Interviewer: What is the target?

Designer: A DUF6908 domain-containing protein from an unclassified Flavobacterium, possibly just one domain of it.

Interviewer: Its sequence is: METLNTKSRTIFCALIERMGTLDYLKFTNEPMMPLVIEYLNLTISTRFGKGKLYSLCHYFKQNGDQMQDPEMCFIVVDNRTEANSDIDLVSIIPYMFQQALGGIYQESIRFENFKIAEINEKIQRDHTLFADFWLRNIFESGYLDEKM

The starting binder, an 83-residue miniprotein, is: MKSFSDKAEEYLKKVAKDGGYIDNPPALLQFMRILQEMFMYVLTDENGEPLSEEEREEAKKEFEKRFGKYLKNPKLFIKENFQ

The predicted pose of the binder on its target:
């Protein structure tokens, strides 16, 4: 079970920080695609500690409806404290990928009783590699930029 | 039965039209780059099994062969498909 690299964990934590107390935040970054982060209101026990579940999704509109393409879900285990804010205390573990228009749906981790039950290690590694690319794309495209 | 490259072309046309990206080449380019990386890491066979490294490399080469000119000039994709 692999976690995102250091840069990706930093980017993801910045997205969560922008949420503040909200469970949902839409980033508009014209002319780029909208990006949505959502806390799924679920906690999972992991070997790294308790993980909160989040989704990250690009959208486009189709006839007034938002289409999810792609969407990924993540387990976020944040063990940082006021005394120790080292990003190495954060683990971010992708567990689902979907692309609505392509009909692609992949679960790399299955949960049971709020715990990890099964892991497809090859698919989970692939999800981690894609998410590392995607988060870098998100950062370089300016979604976290403070313009003015 | 459509190849992934044919399905990718249909997706690009649909996203460009329905997402309003006909007038938004940068967003179209962002989506095309995301789709290219899906070939490397997310593409599976008909049974949902991950492709081999060789199969992924071939899929990436096919994507570049078919869409490479659009990655360099996304306006060309719009011109050829939407006038």
């Amino acid at each position: 079970m692999e976690t995102l690299n250091t840069k990706s964990r930093t980017i993801f934590c910045a997205l969560i920080e922008r949420m503040g107390t909200l469970d949902y935040l839409k980033f508009t970054n014209e002319p780029m695609m909208p990006l949505v982060i959502e806390y799924l209101n679920l906690t999972i026990s992991t070997r790294f500690g308790k993980g909160k579940l989040y989704s990250l999704c690009h959208y486009f509109k189709q006839n007034g409806d938002q289409m999810q393409d792609p969407e990924m879900c993540f387990i976020v285990v944040d063990n940082r404290t006021e005394a120790n804010s080292d990003i190495d205390l954060v683990s971010i573990i992708p567990y689902m990928f979907q692309q609505a228009l392509g009909g692609i749906y992949q679960e790399s981790i299955r949960f049971e009783n709020f715990k990890i039950a099964e892991i497809n290690e090859k698919i989970q590694r692939d999800h981690t590699l894609f998410a590392d690319f995607w988060l870098r794309n998100i950062f370089e495209s300016g979604y976290l930029d403070e313009k003015m | 039965m459509k190849s992934f490259s044919d399905k990718a072309e249909e997706y690009l046309k649909k996203v460009a039209k329905d997402g309003g990206y006909i007038d938004n080449p940068p967003a179209l380019l962002q989506f095309m780059r995301i789709l290219q990386e899906m070939f490397m890491y997310v593409l599976t066979d008909e049974n949902g099994e991950p492709l081999s490294e060789e199969e992924r490399e071939e899929a990436k080469k096919e994507f570049e062969k078919r869409f490479g000119k659009y990655l360099k000039n996304p306006k060309l994709f719009i011109k050829e498909n939407f006038q």

Where does it sit?

Designer: Across target strands carrying Phe60 and Phe97, a helix carrying Phe130 and Phe133, and loops carrying Met33 and Leu101. Every structure and outcome here is computed, and none rests on binding measurements.

Interviewer: The first step makes Asp18Trp, Asn24Leu, Gln30Val and Val42Ser in the binder. Asp18 grazes target Gln62, Asn24 hydrogen-bonds to Pro31, Gln30 bonds to Met33, Asn137, Ser141 and Tyr143, and Val42 packs against Phe97, Ile104 and Phe130. Is this predicted to bind less well?

Designer: Yes, far less well, so the start stays. The pose is too uncertain to give new contacts. Losing polar side chains at 24 and 30 may matter, but four substitutions share the result.

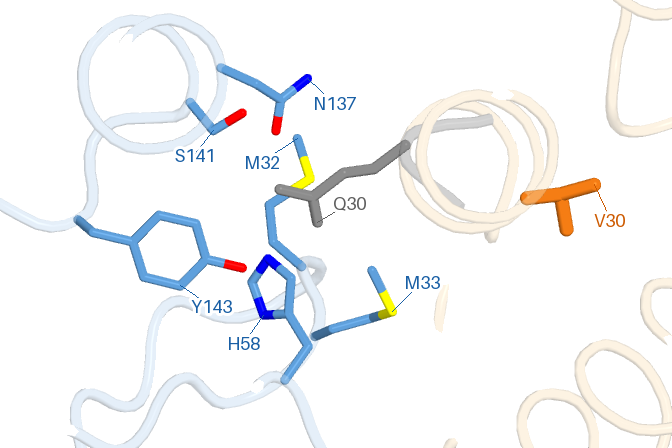
Gln30Val, overlaid on the starting pose, with the old side chain gray, the new one orange, and target residues including Met33 and Tyr143 blue. Throughout, dashed lines are the polar contacts of just the one model drawn; the text counts only contacts that most of the models share.

Interviewer: Next are Gly19Ala, where glycine brushes target Phe60, and Phe31Tyr, where phenylalanine rests on Met33. How does predicted binding shift, if at all?

Designer: Upward, and both carry forward. Ala19 packs against Phe60, while Tyr31 keeps Met33 and hydrogen-bonds to target Asp69 and Gln99. The added hydroxyl plausibly satisfies polar groups beside a greasy patch, though alanine may contribute too.

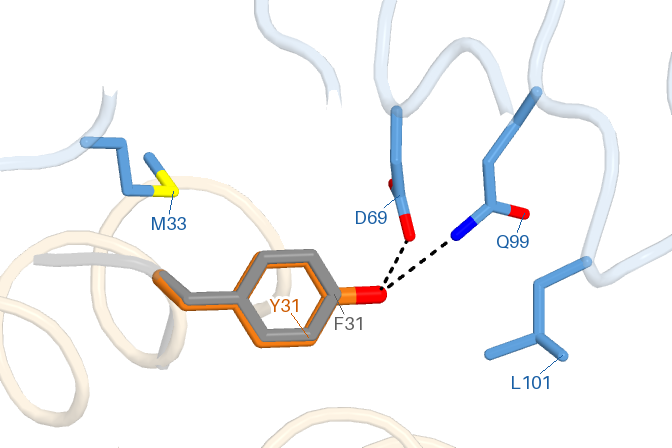
Phe31Tyr with target Met33, Asp69, Gln99 and Leu101.

Interviewer: Val15 lightly touches target Asp69 and Leu101, and Gly48 skims Ile123. With Val15Tyr and Gly48Ile, does the modelled binder hold on as well?

Designer: No, less well, so both are dropped. Tyr15 reaches target Met33, Phe60 and Leu101, while Ile48 finds no stable partner. The added contacts don't explain the decline; perhaps the binder's loop needs glycine's flexibility.

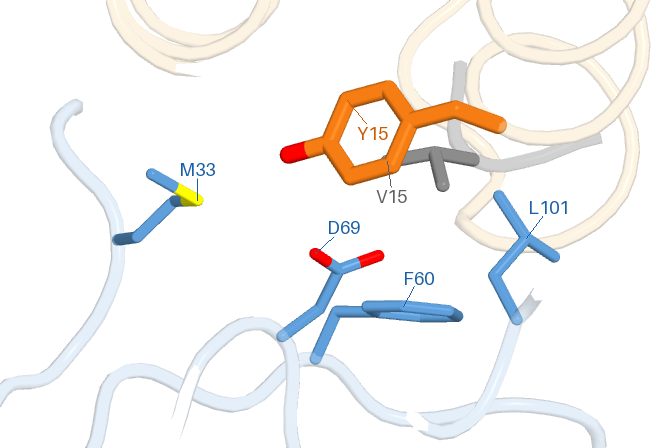
Val15Tyr with target Met33, Phe60, Asp69 and Leu101.

Interviewer: Tyr11 lies against target Leu101 and Gly102, and Asp18 grazes Phe60, Lys61 and Gln62. Do Tyr11Ile and Asp18Asn improve predicted binding?

Designer: No, they are roughly neutral and aren't kept. Ile11 retains only Gly102, while Asn18 hydrogen-bonds to Gln62. A loss and a gain may cancel.

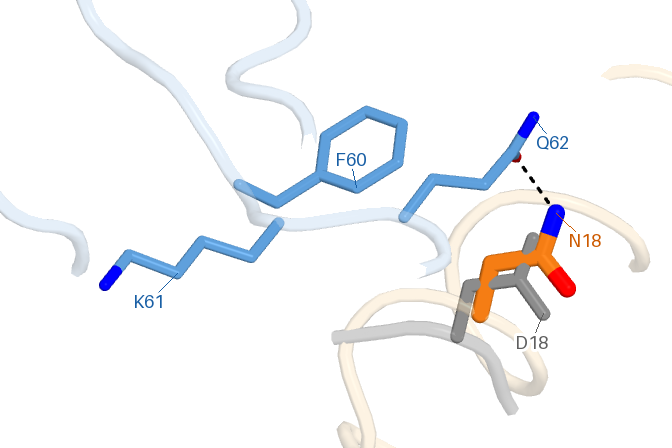
Asp18Asn with target Phe60, Lys61 and Gln62.

Interviewer: Ala27 brushes target Pro31 and Met33, and Ile34 packs against Pro70 and Phe130. If I can afford only predicted improvements, does Ala27Ser with Ile34Arg qualify?

Designer: It doesn't; predicted binding goes down. Ser27 bonds to the target backbone at Pro31, and Arg34 to that at Asp69. But arginine trades its hydrophobic partners for His58, and binder Gln30 loses Met33. A long, charged side chain probably suits this spot poorly.

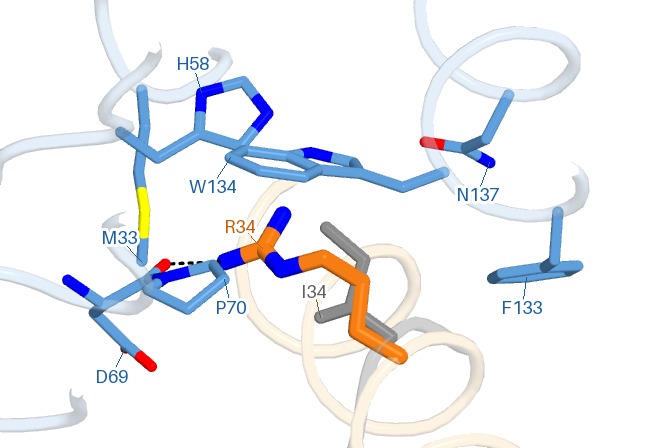
Ile34Arg with target His58, Asp69, Pro70 and Phe133.

Interviewer: Ala19 sits against target Phe60, and Pro26 against Pro31 and Met32. Would Ala19Leu with Pro26Met be expected to bind less well than the best design so far?

Designer: Yes, less well. Leu19 still meets Phe60, but Met26 only grazes Met32, and binder Asn24 and Gln30 lose their bonds to the target backbone. Proline's rigid ring may position the start of the binder's second helix against that loop.

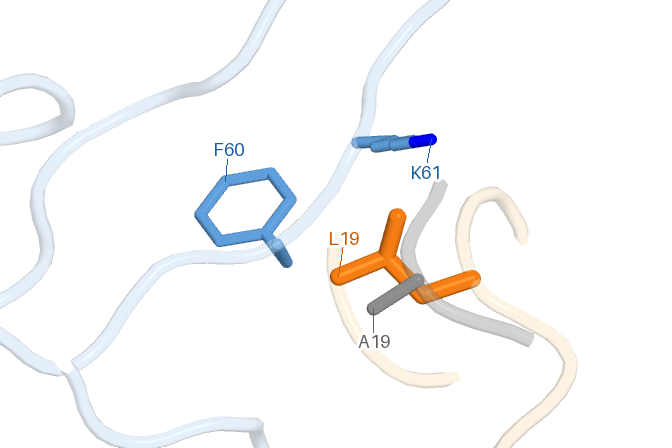
Ala19Leu with target Phe60 and Lys61.

Interviewer: Now Pro26Val with Gln30Met. Proline has those same partners, and Gln30 hydrogen-bonds to target Met33, Asn137 and Tyr143. Which way does the prediction move?

Designer: Downward, so neither stays. Val26 scarcely reaches Met32. Met30 packs against target Met32, His58 and Tyr143 but makes none of glutamine's hydrogen bonds, which hydrophobic contact may be unable to replace.

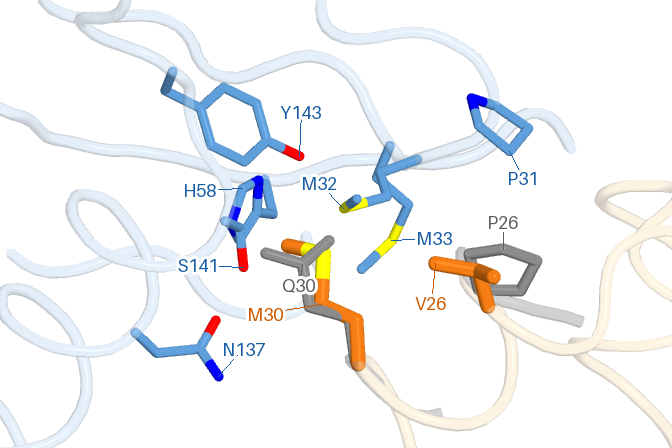
Gln30Met and Pro26Val with target Pro31, Met32, Met33 and Tyr143.

Interviewer: Tyr21 rests on target Met33, and Arg56 forms a salt bridge with Asp126. Is the predicted hold as good with Tyr21Trp and Arg56Leu?

Designer: No, it is weaker, and the pair is dropped. Trp21 spans Met33 and Phe60, but Leu56 has no lasting contact. Removing the positive charge opposite Asp126 is the likelier cost.

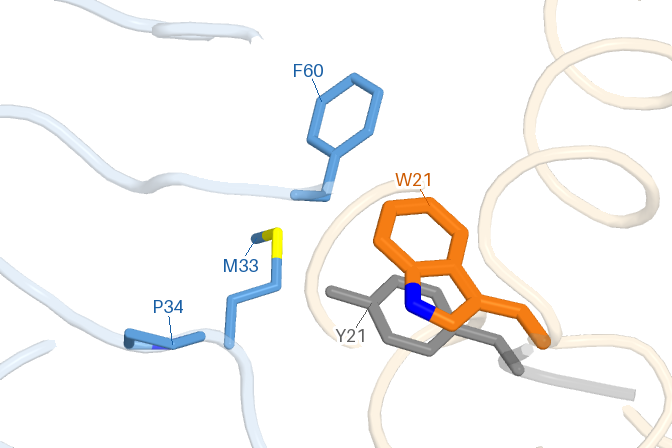
Tyr21Trp with target Met33, Pro34 and Phe60.

Interviewer: Ile34Arg returns, with Val42Met. Ile34 touches target Pro70 and Phe130; Val42 touches Phe97 and Ile104, and its backbone bonds to Gln106. Does computed binding improve?

Designer: No, it worsens. Met42 reaches target Phe97, His127 and Phe130 but loses the Gln106 bond. Arg34 again leaves Pro70, and binder Gln30 again loses its Met33 bond. That repetition suggests arginine disturbs its neighbourhood, though it never appears alone.

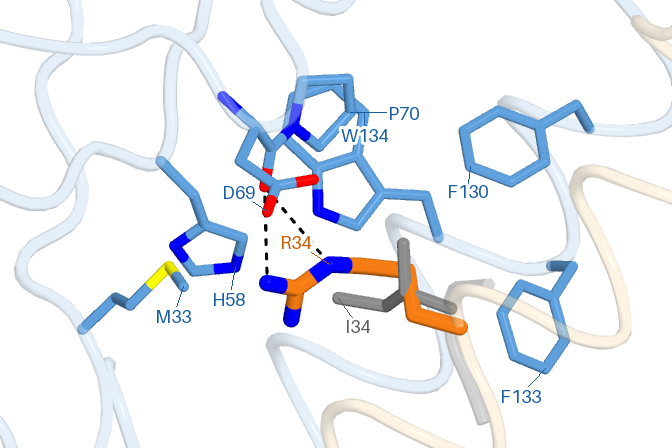
Ile34Arg with target His58, Asp69, Pro70 and Phe130.

Interviewer: Next come Lys14Gln, Tyr21Trp, Gln30Glu and Val42Asn. Lys14 leans on target Leu101, Tyr21 on Met33, and Val42 on Phe97 and Ile104, while Gln30 bonds to Met33, Asn137 and Tyr143. Does this earn a place on my budget?

Designer: It does; predicted binding rises, and all four carry forward. Gln14 has no steady partner, Trp21 adds Phe60, and Asn42 meets Phe97 and Phe130. Glu30 keeps the bonds to Met33 and Tyr143, since a carboxylate can still accept hydrogen bonds. Tryptophan's broader ring may help, but the credit can't be divided.

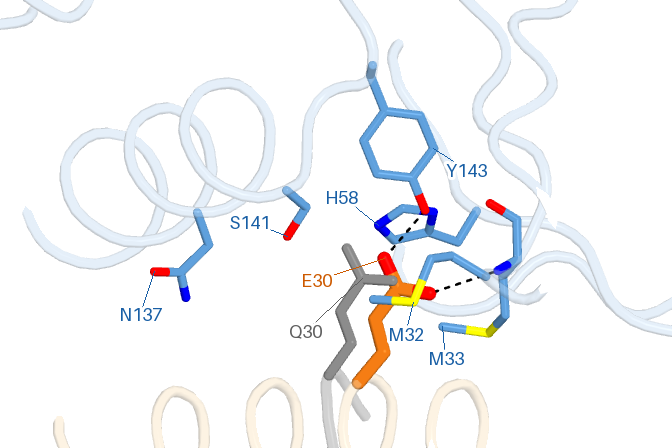
Gln30Glu with target Met32, Met33, Asn137 and Tyr143.

Interviewer: Glu30Ile replaces that partner of target Met33 and Tyr143, and Met40Gln changes a residue without stable target contact. Is weaker binding predicted?

Designer: Yes, so both are discarded. Ile30 touches only target Met32, and Gln40 still finds nothing. As with valine and methionine, a nonpolar residue at 30 accompanies a decline, suggesting that its hydrogen bonds matter.

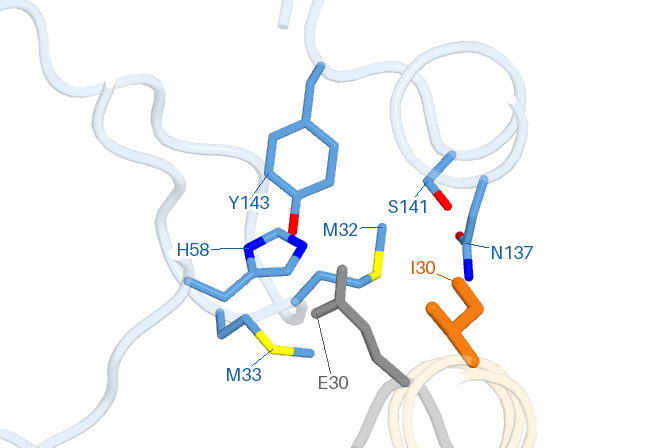
Glu30Ile with target Met32, Met33 and Tyr143.

Interviewer: Binder Arg33 has no steady partner, and Glu37 lies against target Phe130 and Phe133. How do Arg33Gln and Glu37Met shift predicted binding?

Designer: Upward, giving a new best design so far. Gln33 just reaches target Asn137, while Met37 keeps both phenylalanines and adds Trp134. Flexible, nonpolar methionine probably suits that aromatic cluster better than a charge does.

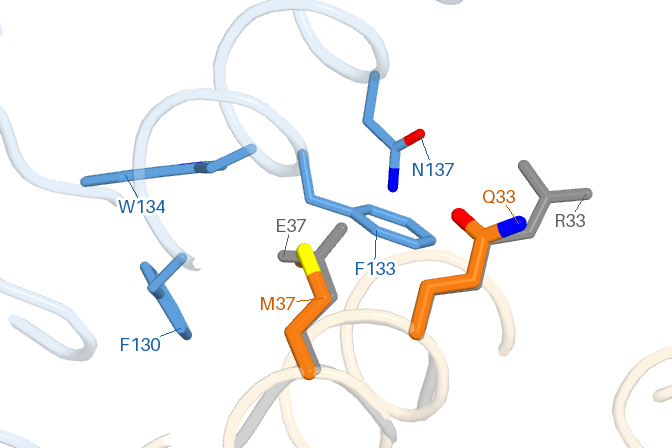
Glu37Met and Arg33Gln with target Phe130, Phe133, Trp134 and Asn137.

Interviewer: Val15 now contacts target Phe60, and Trp21 covers Met33 and Phe60. Does the modelled grip hold up with Val15Met and Trp21Phe?

Designer: No, it is far weaker, and neither is kept. Met15 adds target Leu101, but Phe21 loses Phe60, and binder Asp18 loses a bond to target Asn63. The smaller ring and longer neighbour may together unsettle the packing around Phe60.

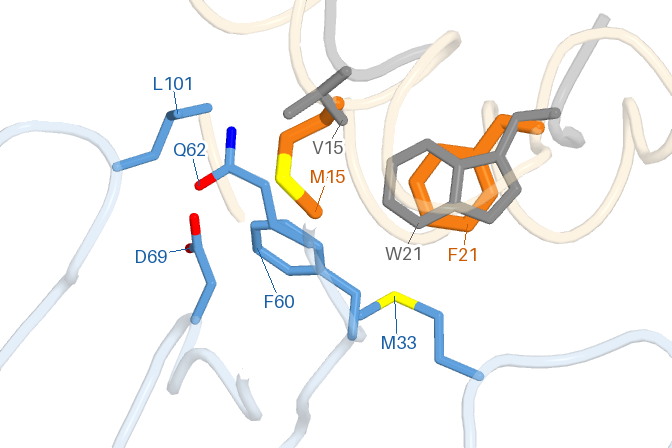
Val15Met and Trp21Phe with target Met33, Phe60 and Leu101.

Interviewer: Gln33 skims target Asn137, while Asn42 meets Phe97 and Phe130, its backbone bonded to Gln106. Are Gln33Leu and Asn42His predicted to help?

Designer: No, they make the prediction far worse. Leu33 still only skims Asn137, and His42 keeps its partners while adding target Asp126 and His127. The contacts don't account for such a drop, although histidine may be too bulky here.

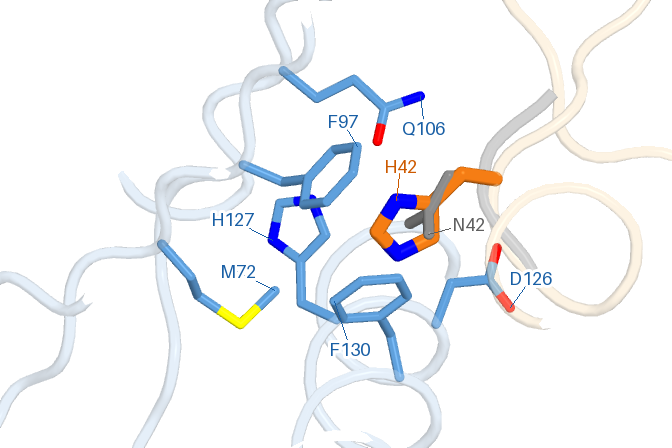
Asn42His with target Phe97, Gln106, Asp126, His127 and Phe130.

Interviewer: Gln14 grazes target Gln62, and Ala19 now only brushes Phe60 and Lys61. Do Gln14Glu and Ala19Leu qualify as a predicted improvement?

Designer: They don't; predicted binding falls sharply. Glu14 still grazes Gln62 and Leu19 packs against target Met33 and Phe60, but binder Asp18 loses its bonds to Gln62 and Asn63. Both leucine variants at 19 fare worse, hinting at limited room, though the added charge could also hurt.

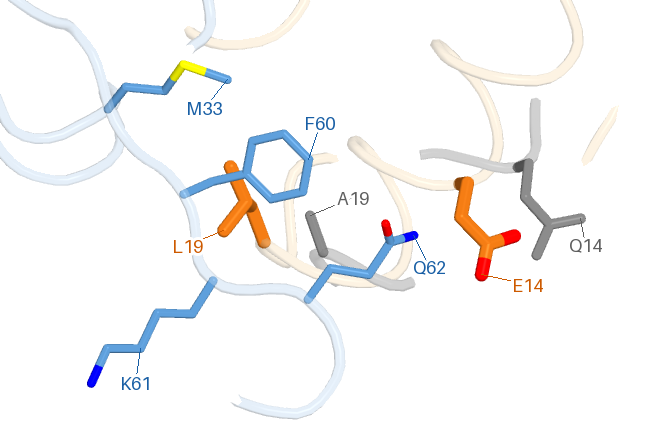
Ala19Leu and Gln14Glu with target Met33, Phe60, Lys61 and Gln62.

Interviewer: Asp18 hydrogen-bonds to target Gln62 and Asn63, and Arg56 pairs with Asp126. Would Asp18Asn with Arg56Lys be expected to bind less well?

Designer: No, better, and both carry forward. Asn18 touches both partners and bonds to Asn63, now also backbone to backbone. Lys56 preserves the salt bridge. A neutral amide may fit this polar edge better, though Asp18Asn gave no net gain alongside Tyr11Ile, so context or lysine may matter.

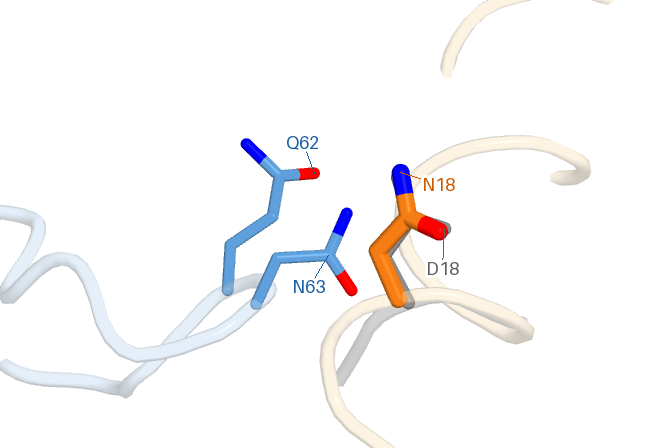
Asp18Asn with target Gln62 and Asn63.

Interviewer: Tyr11 bonds to target Asp69 and touches Leu101, while Met38 packs against Phe97, Gln99 and Leu101. Where do Tyr11Leu and Met38Ala take predicted binding?

Designer: Upward, and both are kept. Leu11 packs against target Ala100 and Leu101, while Ala38 only brushes Gln99 and Phe130. Binder Phe4 and Phe39 now reach Leu101 too, so trimming two large side chains may let that target loop nestle in.

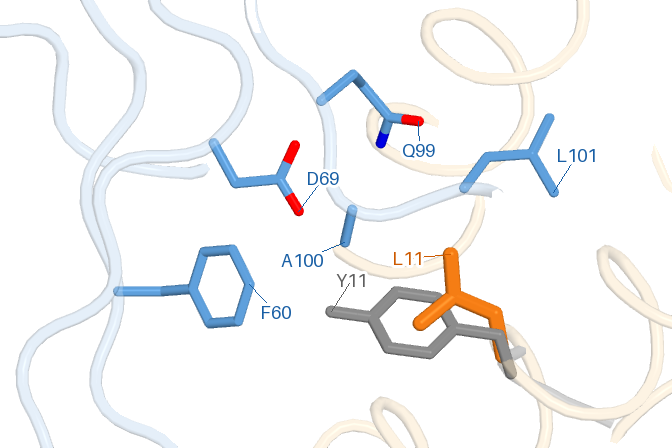
Tyr11Leu with target Asp69, Ala100 and Leu101.

Interviewer: Val15 now lightly touches target Phe60 and Gln62, and Pro26 rests on Pro31. With Val15Ala and Pro26Leu, is the predicted hold as good?

Designer: No, it is far weaker. Ala15 grazes only Gln62, and Leu26 still meets Pro31. Binder Asn18 loses a bond to target Asn63, and Tyr31 loses one to Gln99. Proline's shape and valine's size may both support the surrounding contacts, but neither is isolated.

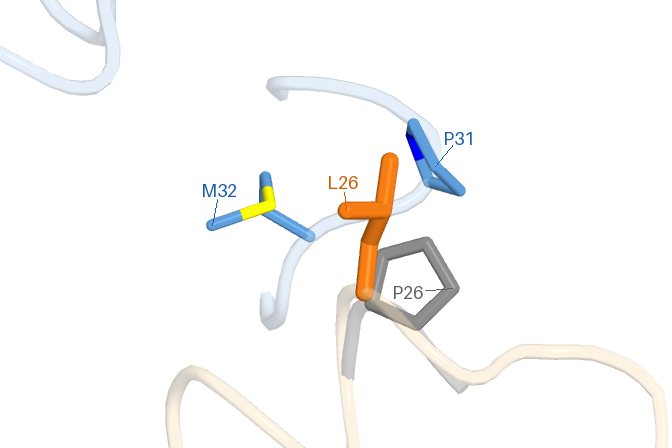
Pro26Leu with target Pro31 and Met32.

Interviewer: Which design is best overall?

Designer: The one reached with Tyr11Leu and Met38Ala. It is predicted to bind far better than the start, with a confidently modelled interface.

Its sequence is: MKSFSDKAEELLKQVAKNAGWIDNPPALLEYMQILQMAFMYNLTDENGEPLSEEEKEEAKKEFEKRFGKYLKNPKLFIKENFQ

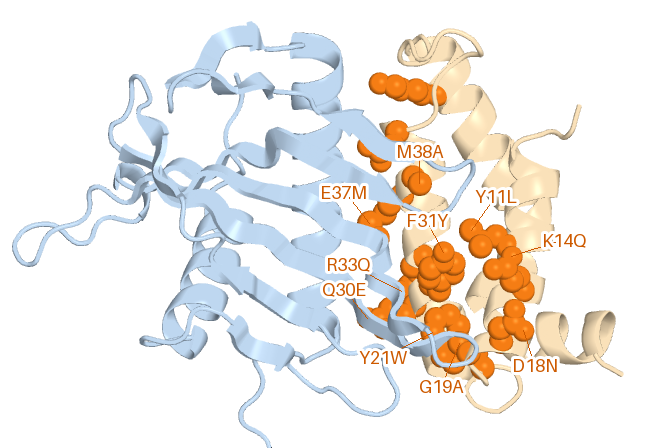
The final complex, with the target pale blue, the binder pale orange, and side chains that differ from the start as orange spheres.

Interviewer: So what does this target want from a binder?

Designer: The predictions favor hydrophobic packing in three areas. Binder Met37, Met40 and Tyr41 cover the aromatic face around target Phe133. Binder Phe4, Leu11 and Phe39 surround target Leu101, with a small residue at 38. Binder Trp21 and Tyr31 cover target Met33 and Phe60, with small Ala19 alongside.

They also favor specific polar partners: an acceptor at binder position 30 for the target's Met33 backbone and Tyr143, the Tyr31 hydroxyl for target Asp69 and Gln99, asparagine at 18 for target Asn63, and a positive charge at 56 for target Asp126.

Since substitutions always come in groups, the cautions are inferences. The predictions favor keeping binder Val15, Pro26 and Ile34, and avoiding nonpolar residues at 30, leucine at 19, arginine at 34, and methionine or histidine at 42.